Side-chain changes in a minibinder modeled against a Nocardioides panacis dihydrofolate reductase family protein

Target sequence: MGRLVYSAISSLDGYVADQEGDFSWSAPDEEVHAFVNDLLRPVGTHLYGRRMYDVLVAWETLPDEPDAPAVVRDFAKIWRAADKVVYSTTLPAVTSARTRLERRFDPDAVRRLVASADRDVTIGGPRLGARAFQAGLVDDVHLFWSPVLVGGGTSALPEGIRLELEPVATHQFGNGVVHLQYRVRR

Starting design, 65 residues: QELSDEEIERELKKQIKAWQKGGDDAELVAFLNKARKAKNKELRMKALSIKALAPLMADDSDDDD

Structure prediction before any mutation:
């Protein structure tokens, strides 16, 4: 039985994007990217909204170029191998293999998806993630804390809930990013 | 016509901000595809990492609500 995993790269003061909508300040270096690939490799299913899917679907057809960075070629294989579920009322159709379109994020359906999965399920995006948090669905949290304060913007974590968390792992990167993994206490 | 490294960095920030304020996904993706062909390896890596890891990095607000 898999776990539902929420992951985010955040400013130290808790934002994915700043007040101007910029997130370029958190762009992973190669070491961080490789670590995220290792976290994603065993994941069986990715959950996205339309906006993330519209960016990521290009990986379905991107040619495998031998001179591309190794972590990028690795990510392409990881993404293609995973199942995807896209939640959208406006996307006409999905255009990638192993992908299905759902018109609503239904917490009961997501609970059943995770319960029946033999591998973990990852959820991308703080707004879709917040819906999963509010429904009590999130099992694991991975936070990559960037060494920057941005003073506002889009919160990386949900508002209006209280959870107790157990520490699982920590890792400090050479660029000052710190990874923390917590498990939600049930 | 290829953009200079400085032009790529400046334009990346503009495209990210525009996308995050409700701008067209296709414009961001087209720019990231252009930037992944940059001669500077660090800029190429940055664009590719953003394209891959956007779900961890960005506000996923959309018009579906």
């Amino acid at each position: 039985m898999g776990r539902l995993v929420y992951s985010a790269i955040s400013s130290l003061d808790g934002y994915v994007a700043d007040q101007e909508g910029d997130f370029s300040w958190s762009a992973p270096d190669e070491e961080v990217h490789a670590f995220v690939n290792d976290l994603l490799r065993p994941v069986g299913t990715h959950l996205y909204g339309r906006r993330m899917y519209d960016v990521l679907v290009a990986w379905e057809t991107l040619p495998d170029e031998p001179d591309a960075p190794a972590v990028v070629r690795d990510f392409a294989k990881i993404w293609r191998a995973a199942d995807k579920v896209v939640y959208s009322t406006t996307l006409p159709a999905v255009t990638s293999a192993r992908t299905r379109l759902e018109r609503r994020f239904d917490p009961d359906a997501v609970r059943r998806l995770v319960a029946s999965a033999d591998r973990d399920v990852t959820i991308g995006g703080p707004r879709l993630g917040a819906r999963a948090f509010q429904a009590g669905l999130v099992d694991d949290v991975h936070l990559f804390w960037s060494p920057v304060l941005v003073g506002g913007g889009t919160s990386a974590l949900p508002e209006g809930i209280r959870l107790e968390l157990e520490p699982v792992a920590t890792h400090q990167f050479g660029n000052g990013v710190v990874h923390l993994q917590y498990r939600v206490r049930r | 016509q290829e953009l200079s490294d400085e032009e790529i960095e400046r334009e990346l920030k503009k495209q990210i901000k525009a996308w995050q304020k409700g701008g067209d996904d296709a414009e961001l993706v087209a720019f990231l595809n252009k930037a992944r062909k940059a001669k500077n390896k660090e800029l190429r890596m940055k664009a590719l990492s953003i394209k891959a890891l956007a779900p961890l990095m960005a506000d996923d607000s959309d018009d579906d609500d």

The site on this Nocardioides panacis protein ran from a loop carrying Phe23 into a cleft lined by Ile9, Val36 and Phe144, with Trp59, Pro69 and Phe75 to one side and Arg51 and Arg127 near the polar rim. The binder laid its third helix in the cleft, its first two helices along the edge, and its acidic tail toward Arg127. All structures were modeled, so every effect on binding described here is a prediction, not a measurement.

1. L56N and D60Y together were predicted to be very harmful relative to the starting design. Binder Leu56, in the third helix, had filled the pocket around target Ile9, Val36 and Phe144, while Asp60 in the tail had hydrogen-bonded to the backbone of target Arg127 and Leu128. The variant could not be placed reliably, so its new contacts were unknown and neither change could be singled out.

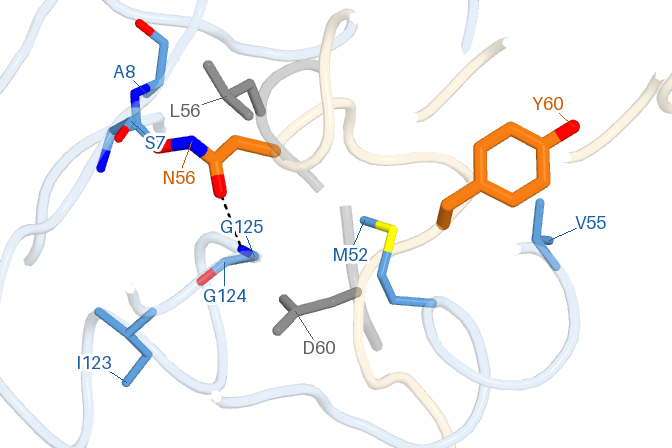
L56N and D60Y near target Ser7, Ala8, Met52 and Gly124, with old side chains in gray, new ones in orange and target residues in blue. Here and below, any dashes link polar atoms that lie close in one sampled model; a bond that most other predictions lack is treated as absent in the text.

2. The calculation strongly disfavored D59Y. In the binder's tail, Asp59 had formed a salt bridge with target Arg127 and a hydrogen bond with Thr154. Tyrosine made neither and lay against target Met52, while the third helix lost some packing. A neutral ring was apparently a poor substitute for a small acid here.

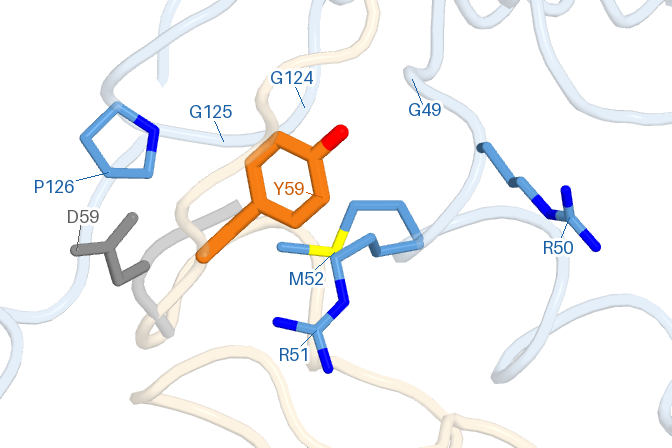
D59Y with target Arg50, Arg51, Met52 and Gly125.

3. Q20E, in the first helix, was predicted to be severely harmful. Glutamate kept the glutamine's packing on target Gly21 and Phe23 and added Ala17, but binder Ile16 and Lys17 lost contact with target Asp22. Since the two side chains are similar in size, the likely cause was negative charge beside an already acidic target loop.

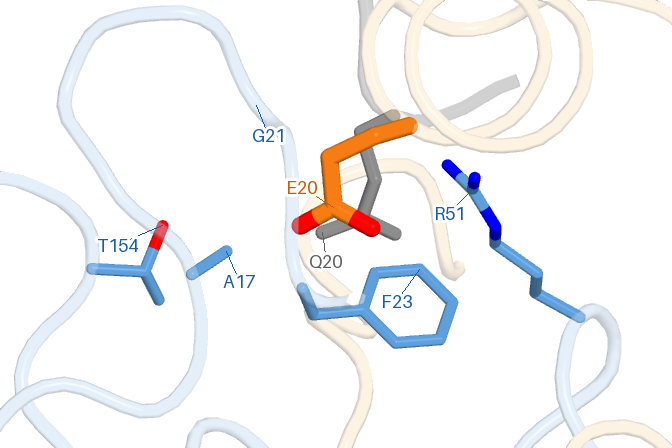
Q20E with target Ala17, Gly21 and Phe23.

4. D25T was favored by the calculation and became the running best. Asp25, in the binder's second helix, had formed a salt bridge with target Arg51 but also sat close to the like charge of Asp54. Threonine gave up the bridge and packed on target Asp54 and Val55. Relief of the repulsion, with some added nonpolar contact, probably outweighed the lost ion pair.

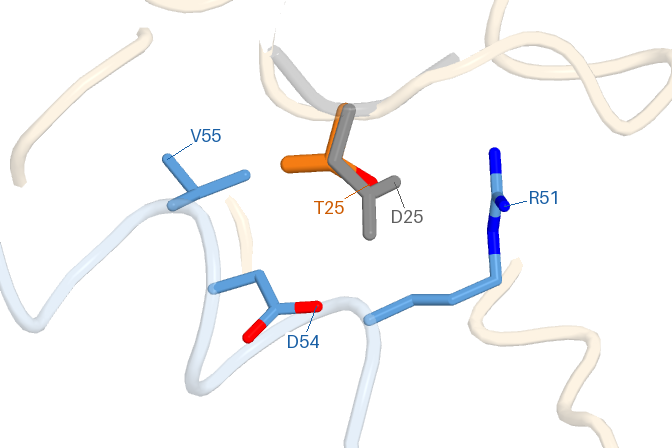
D25T with target Arg51, Asp54 and Val55.

5. Combining L48R and L56M in the third helix was predicted to be harmless but no better, and the pair was not kept. Binder Arg48 preserved the leucine's packing on target Pro69 and Val72 and added a salt bridge with Glu65. Methionine reproduced the pocket contacts of binder Leu56. Both positions seemed to accept other long side chains, although opposing effects could have canceled.

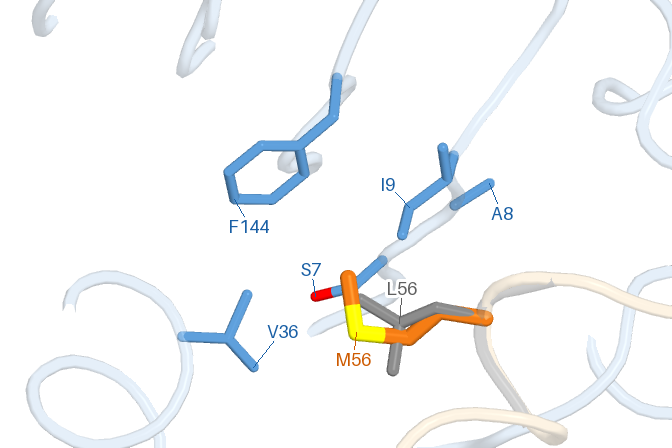
L56M with target Ser7, Ala8, Ile9, Val36 and Phe144.

6. I50M was disfavored against the running best. At this third-helix position, methionine touched target Phe23 and Ala27 just as isoleucine had, so the contacts did not explain the decline. The stiffer, branched isoleucine may have fitted this surface better.

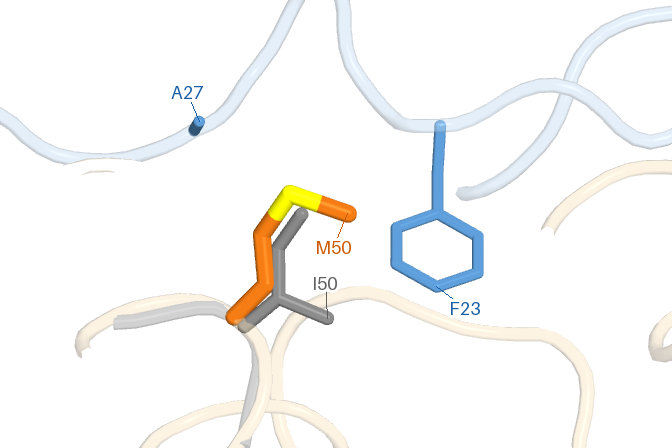
I50M with target Phe23 and Ala27.

7. The pair Q20N and S61G was predicted to be harmful. Binder Asn20 still packed on target Gly21 and Phe23 and gained a hydrogen bond to the Gly21 backbone. In the tail, glycine removed the serine's hydrogen bond to target Arg127 and only grazed that residue. A looser tail was one possible cause, but the shortening at position 20 could also have contributed.

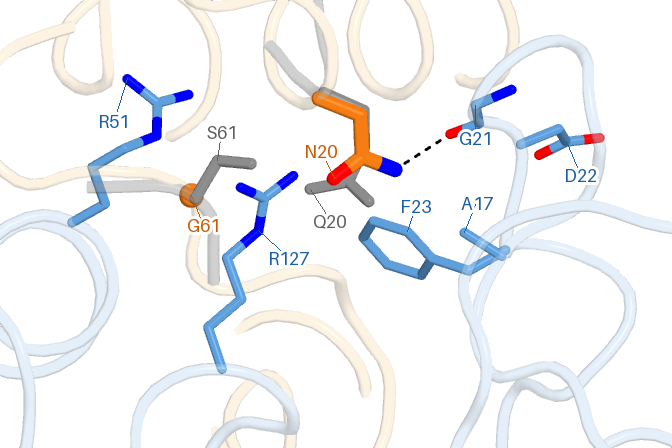
Q20N and S61G with target Gly21, Phe23, Arg51 and Arg127.

8. I16L with K51F was neither favored nor disfavored, and the running best stood. In the binder's first helix, Leu16 kept contact with target Phe23 and Ser24 but not Asp22. In the third, Phe51 packed on target Val55 and Trp59, without the backbone hydrogen bond to Trp59 seen with lysine. These small gains and losses may have balanced.

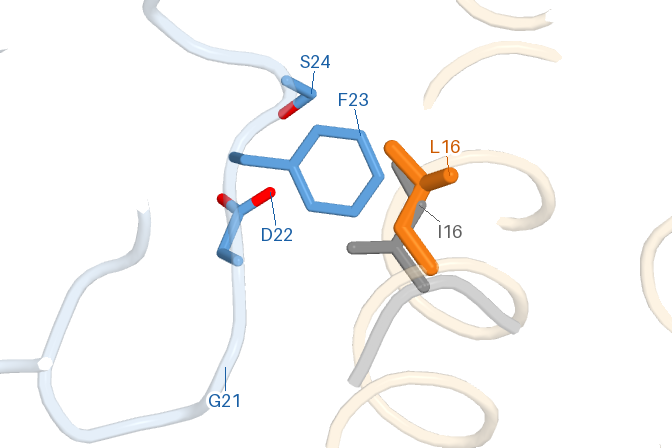
I16L with target Asp22, Phe23 and Ser24.

9. The calculation strongly disfavored L28F with I50P. In the binder's second helix, Phe28 packed on target Val55, which leucine had scarcely reached. Pro50 kept target Phe23 but lost Ala27, and neighboring Ser49 lost its hydrogen bond to target His33. Proline, lacking a backbone NH, plausibly distorted the third helix, though its effect was not isolated.

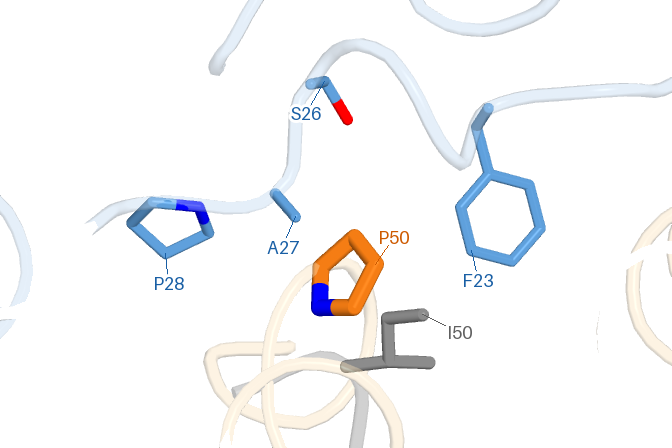
I50P with target Phe23, Ala27 and Pro28.

10. L56K and S61Y were together predicted to be harmless, without a gain, and were not retained. Binder Lys56 kept the backbone hydrogen bond with target Ile9 and packed on Ile9, Val36 and Leu40, though no longer on Ala8 or Phe144. Its long aliphatic stem may have stood in for leucine. Tyr61 rested on target Arg127 without the serine's hydrogen bond, and binder Asp64 lost its hold on target Thr89.

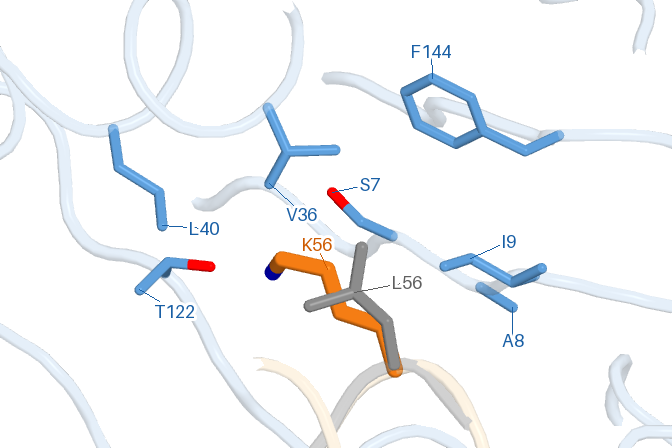
L56K with target Ile9, Val36, Leu40 and Phe144.

11. S49A, in the third helix, was predicted to be neutral and was not carried forward. Alanine still packed on target Pro28 but could not hydrogen-bond to His33. That bond evidently mattered little, or was offset by alanine's preference for helices.

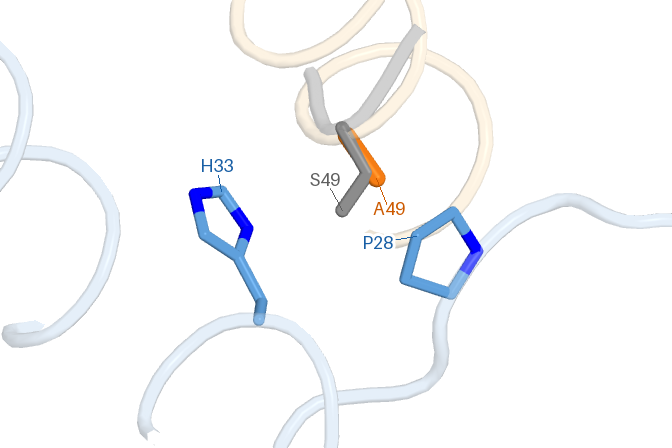
S49A with target Pro28 and His33.

12. On its own, D60Y was predicted to be harmful. Tyrosine packed on target Arg51 and abandoned the aspartate's hydrogen bonds to the backbone of Arg127 and Leu128, while binder Asp59 lost its salt bridge. Backbone NH groups at the start of a helix suit a small carboxylate, which a ring cannot mimic. The loss was smaller than in trial 1, suggesting that L56N had added damage there.

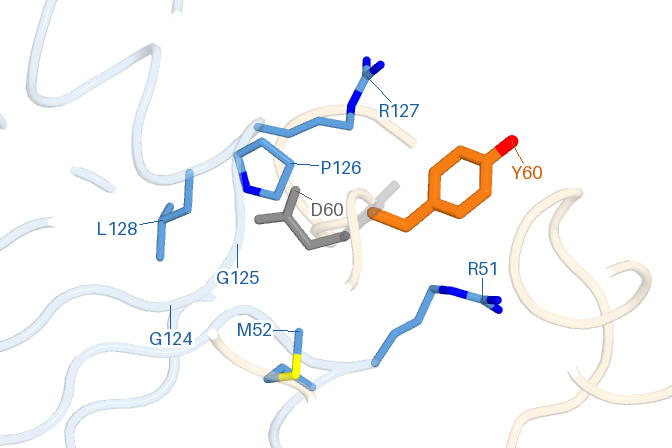
D60Y with target Arg51, Gly125, Arg127 and Leu128.

13. The calculation favored L48Y with K51L, and both third-helix changes entered the running best. Binder Tyr48 packed on target Pro69 and Val72, and Leu51 on target Trp59 with the backbone hydrogen bond intact. The partners were unchanged, although binder Ser49 gained a hydrogen bond to the backbone of target Pro28 and Leu53 lost contact with Phe75. A ring against proline and an uncharged side chain against tryptophan may have suited this nonpolar patch better, but neither was tested alone.

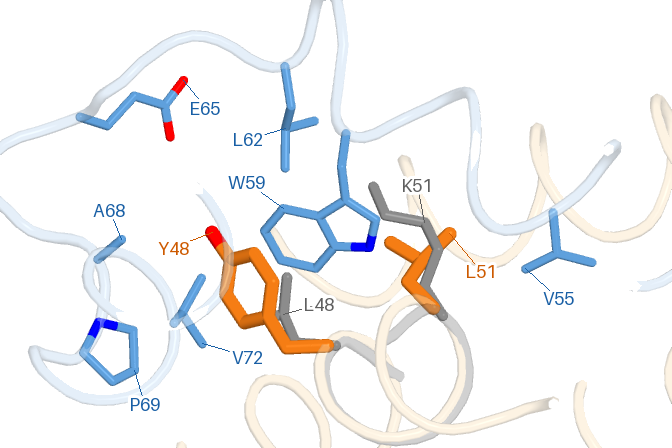
L48Y and K51L with target Trp59, Pro69 and Val72.

14. I16H with L51Y was disfavored against this new running best. Binder His16 touched only target Phe23, losing Asp22 and Ser24. Tyr51 spread beyond target Trp59 to Val55, Ala58 and Leu62, while binder Trp19 and Thr25 lost packing on Phe23 and Val55, respectively. Wider contact at one position may have cost fit elsewhere, though either change could have been responsible.

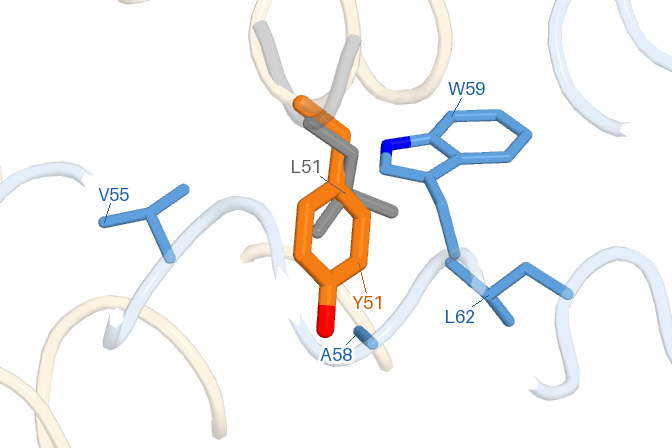
L51Y with target Val55, Ala58, Trp59 and Leu62.

15. Together, R36Y and A52V were predicted to be very harmful. In the binder's second helix, tyrosine lost the arginine's salt bridge with target Glu65 and its packing on Leu62. In the third, Val52 added target His33 to the alanine's contacts with Trp59 and Phe75, while binder Leu56 lost touch with target Phe144. The branched valine may have wedged the helix outward, but the lost charge was an equally plausible cause.

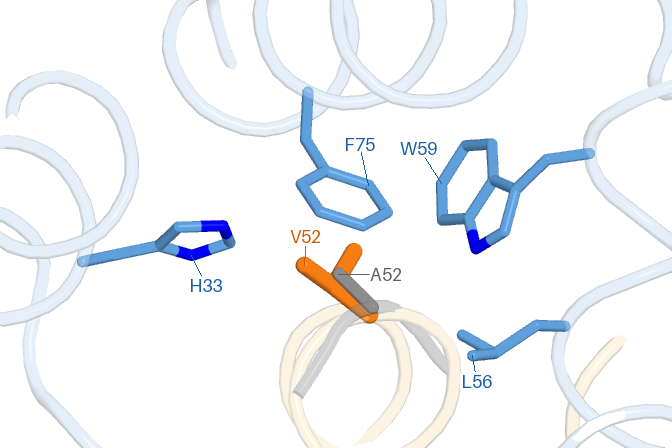
A52V with target His33, Trp59 and Phe75.

The best design overall came from trial 13 and carried D25T, L48Y and K51L. It was strongly favored over the starting design, and its interface was predicted with confidence.

Final design: QELSDEEIERELKKQIKAWQKGGDTAELVAFLNKARKAKNKELRMKAYSILALAPLMADDSDDDD

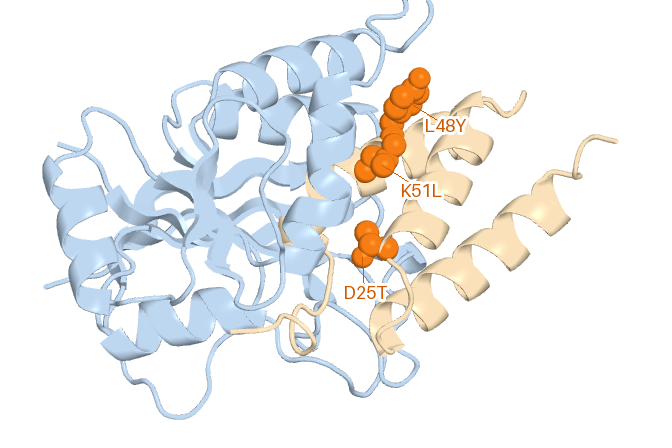
The whole final complex, with the target in pale blue, the binder in pale orange and the side chains that differ from the start as orange spheres.

For this target, the predictions favored a largely nonpolar third helix seated in the cleft. That meant a long side chain at binder position 56 in the Ile9 pocket, isoleucine at 50 against Phe23, and the pairing of tyrosine at 48 with leucine at 51 over Pro69 and Trp59. Alanine at 52 and arginine at 36, facing target Glu65, were best kept, although they were only tested together. At the rim, the predictions favored neutral residues near the target's acids, namely Gln20 and Thr25, and aspartates at 59 and 60 near target Thr154 and Arg127. They argued against negative charge at 20 or 25, tyrosine at 59 or 60 and methionine at 50, and, less directly, against proline at 50 and asparagine at 56.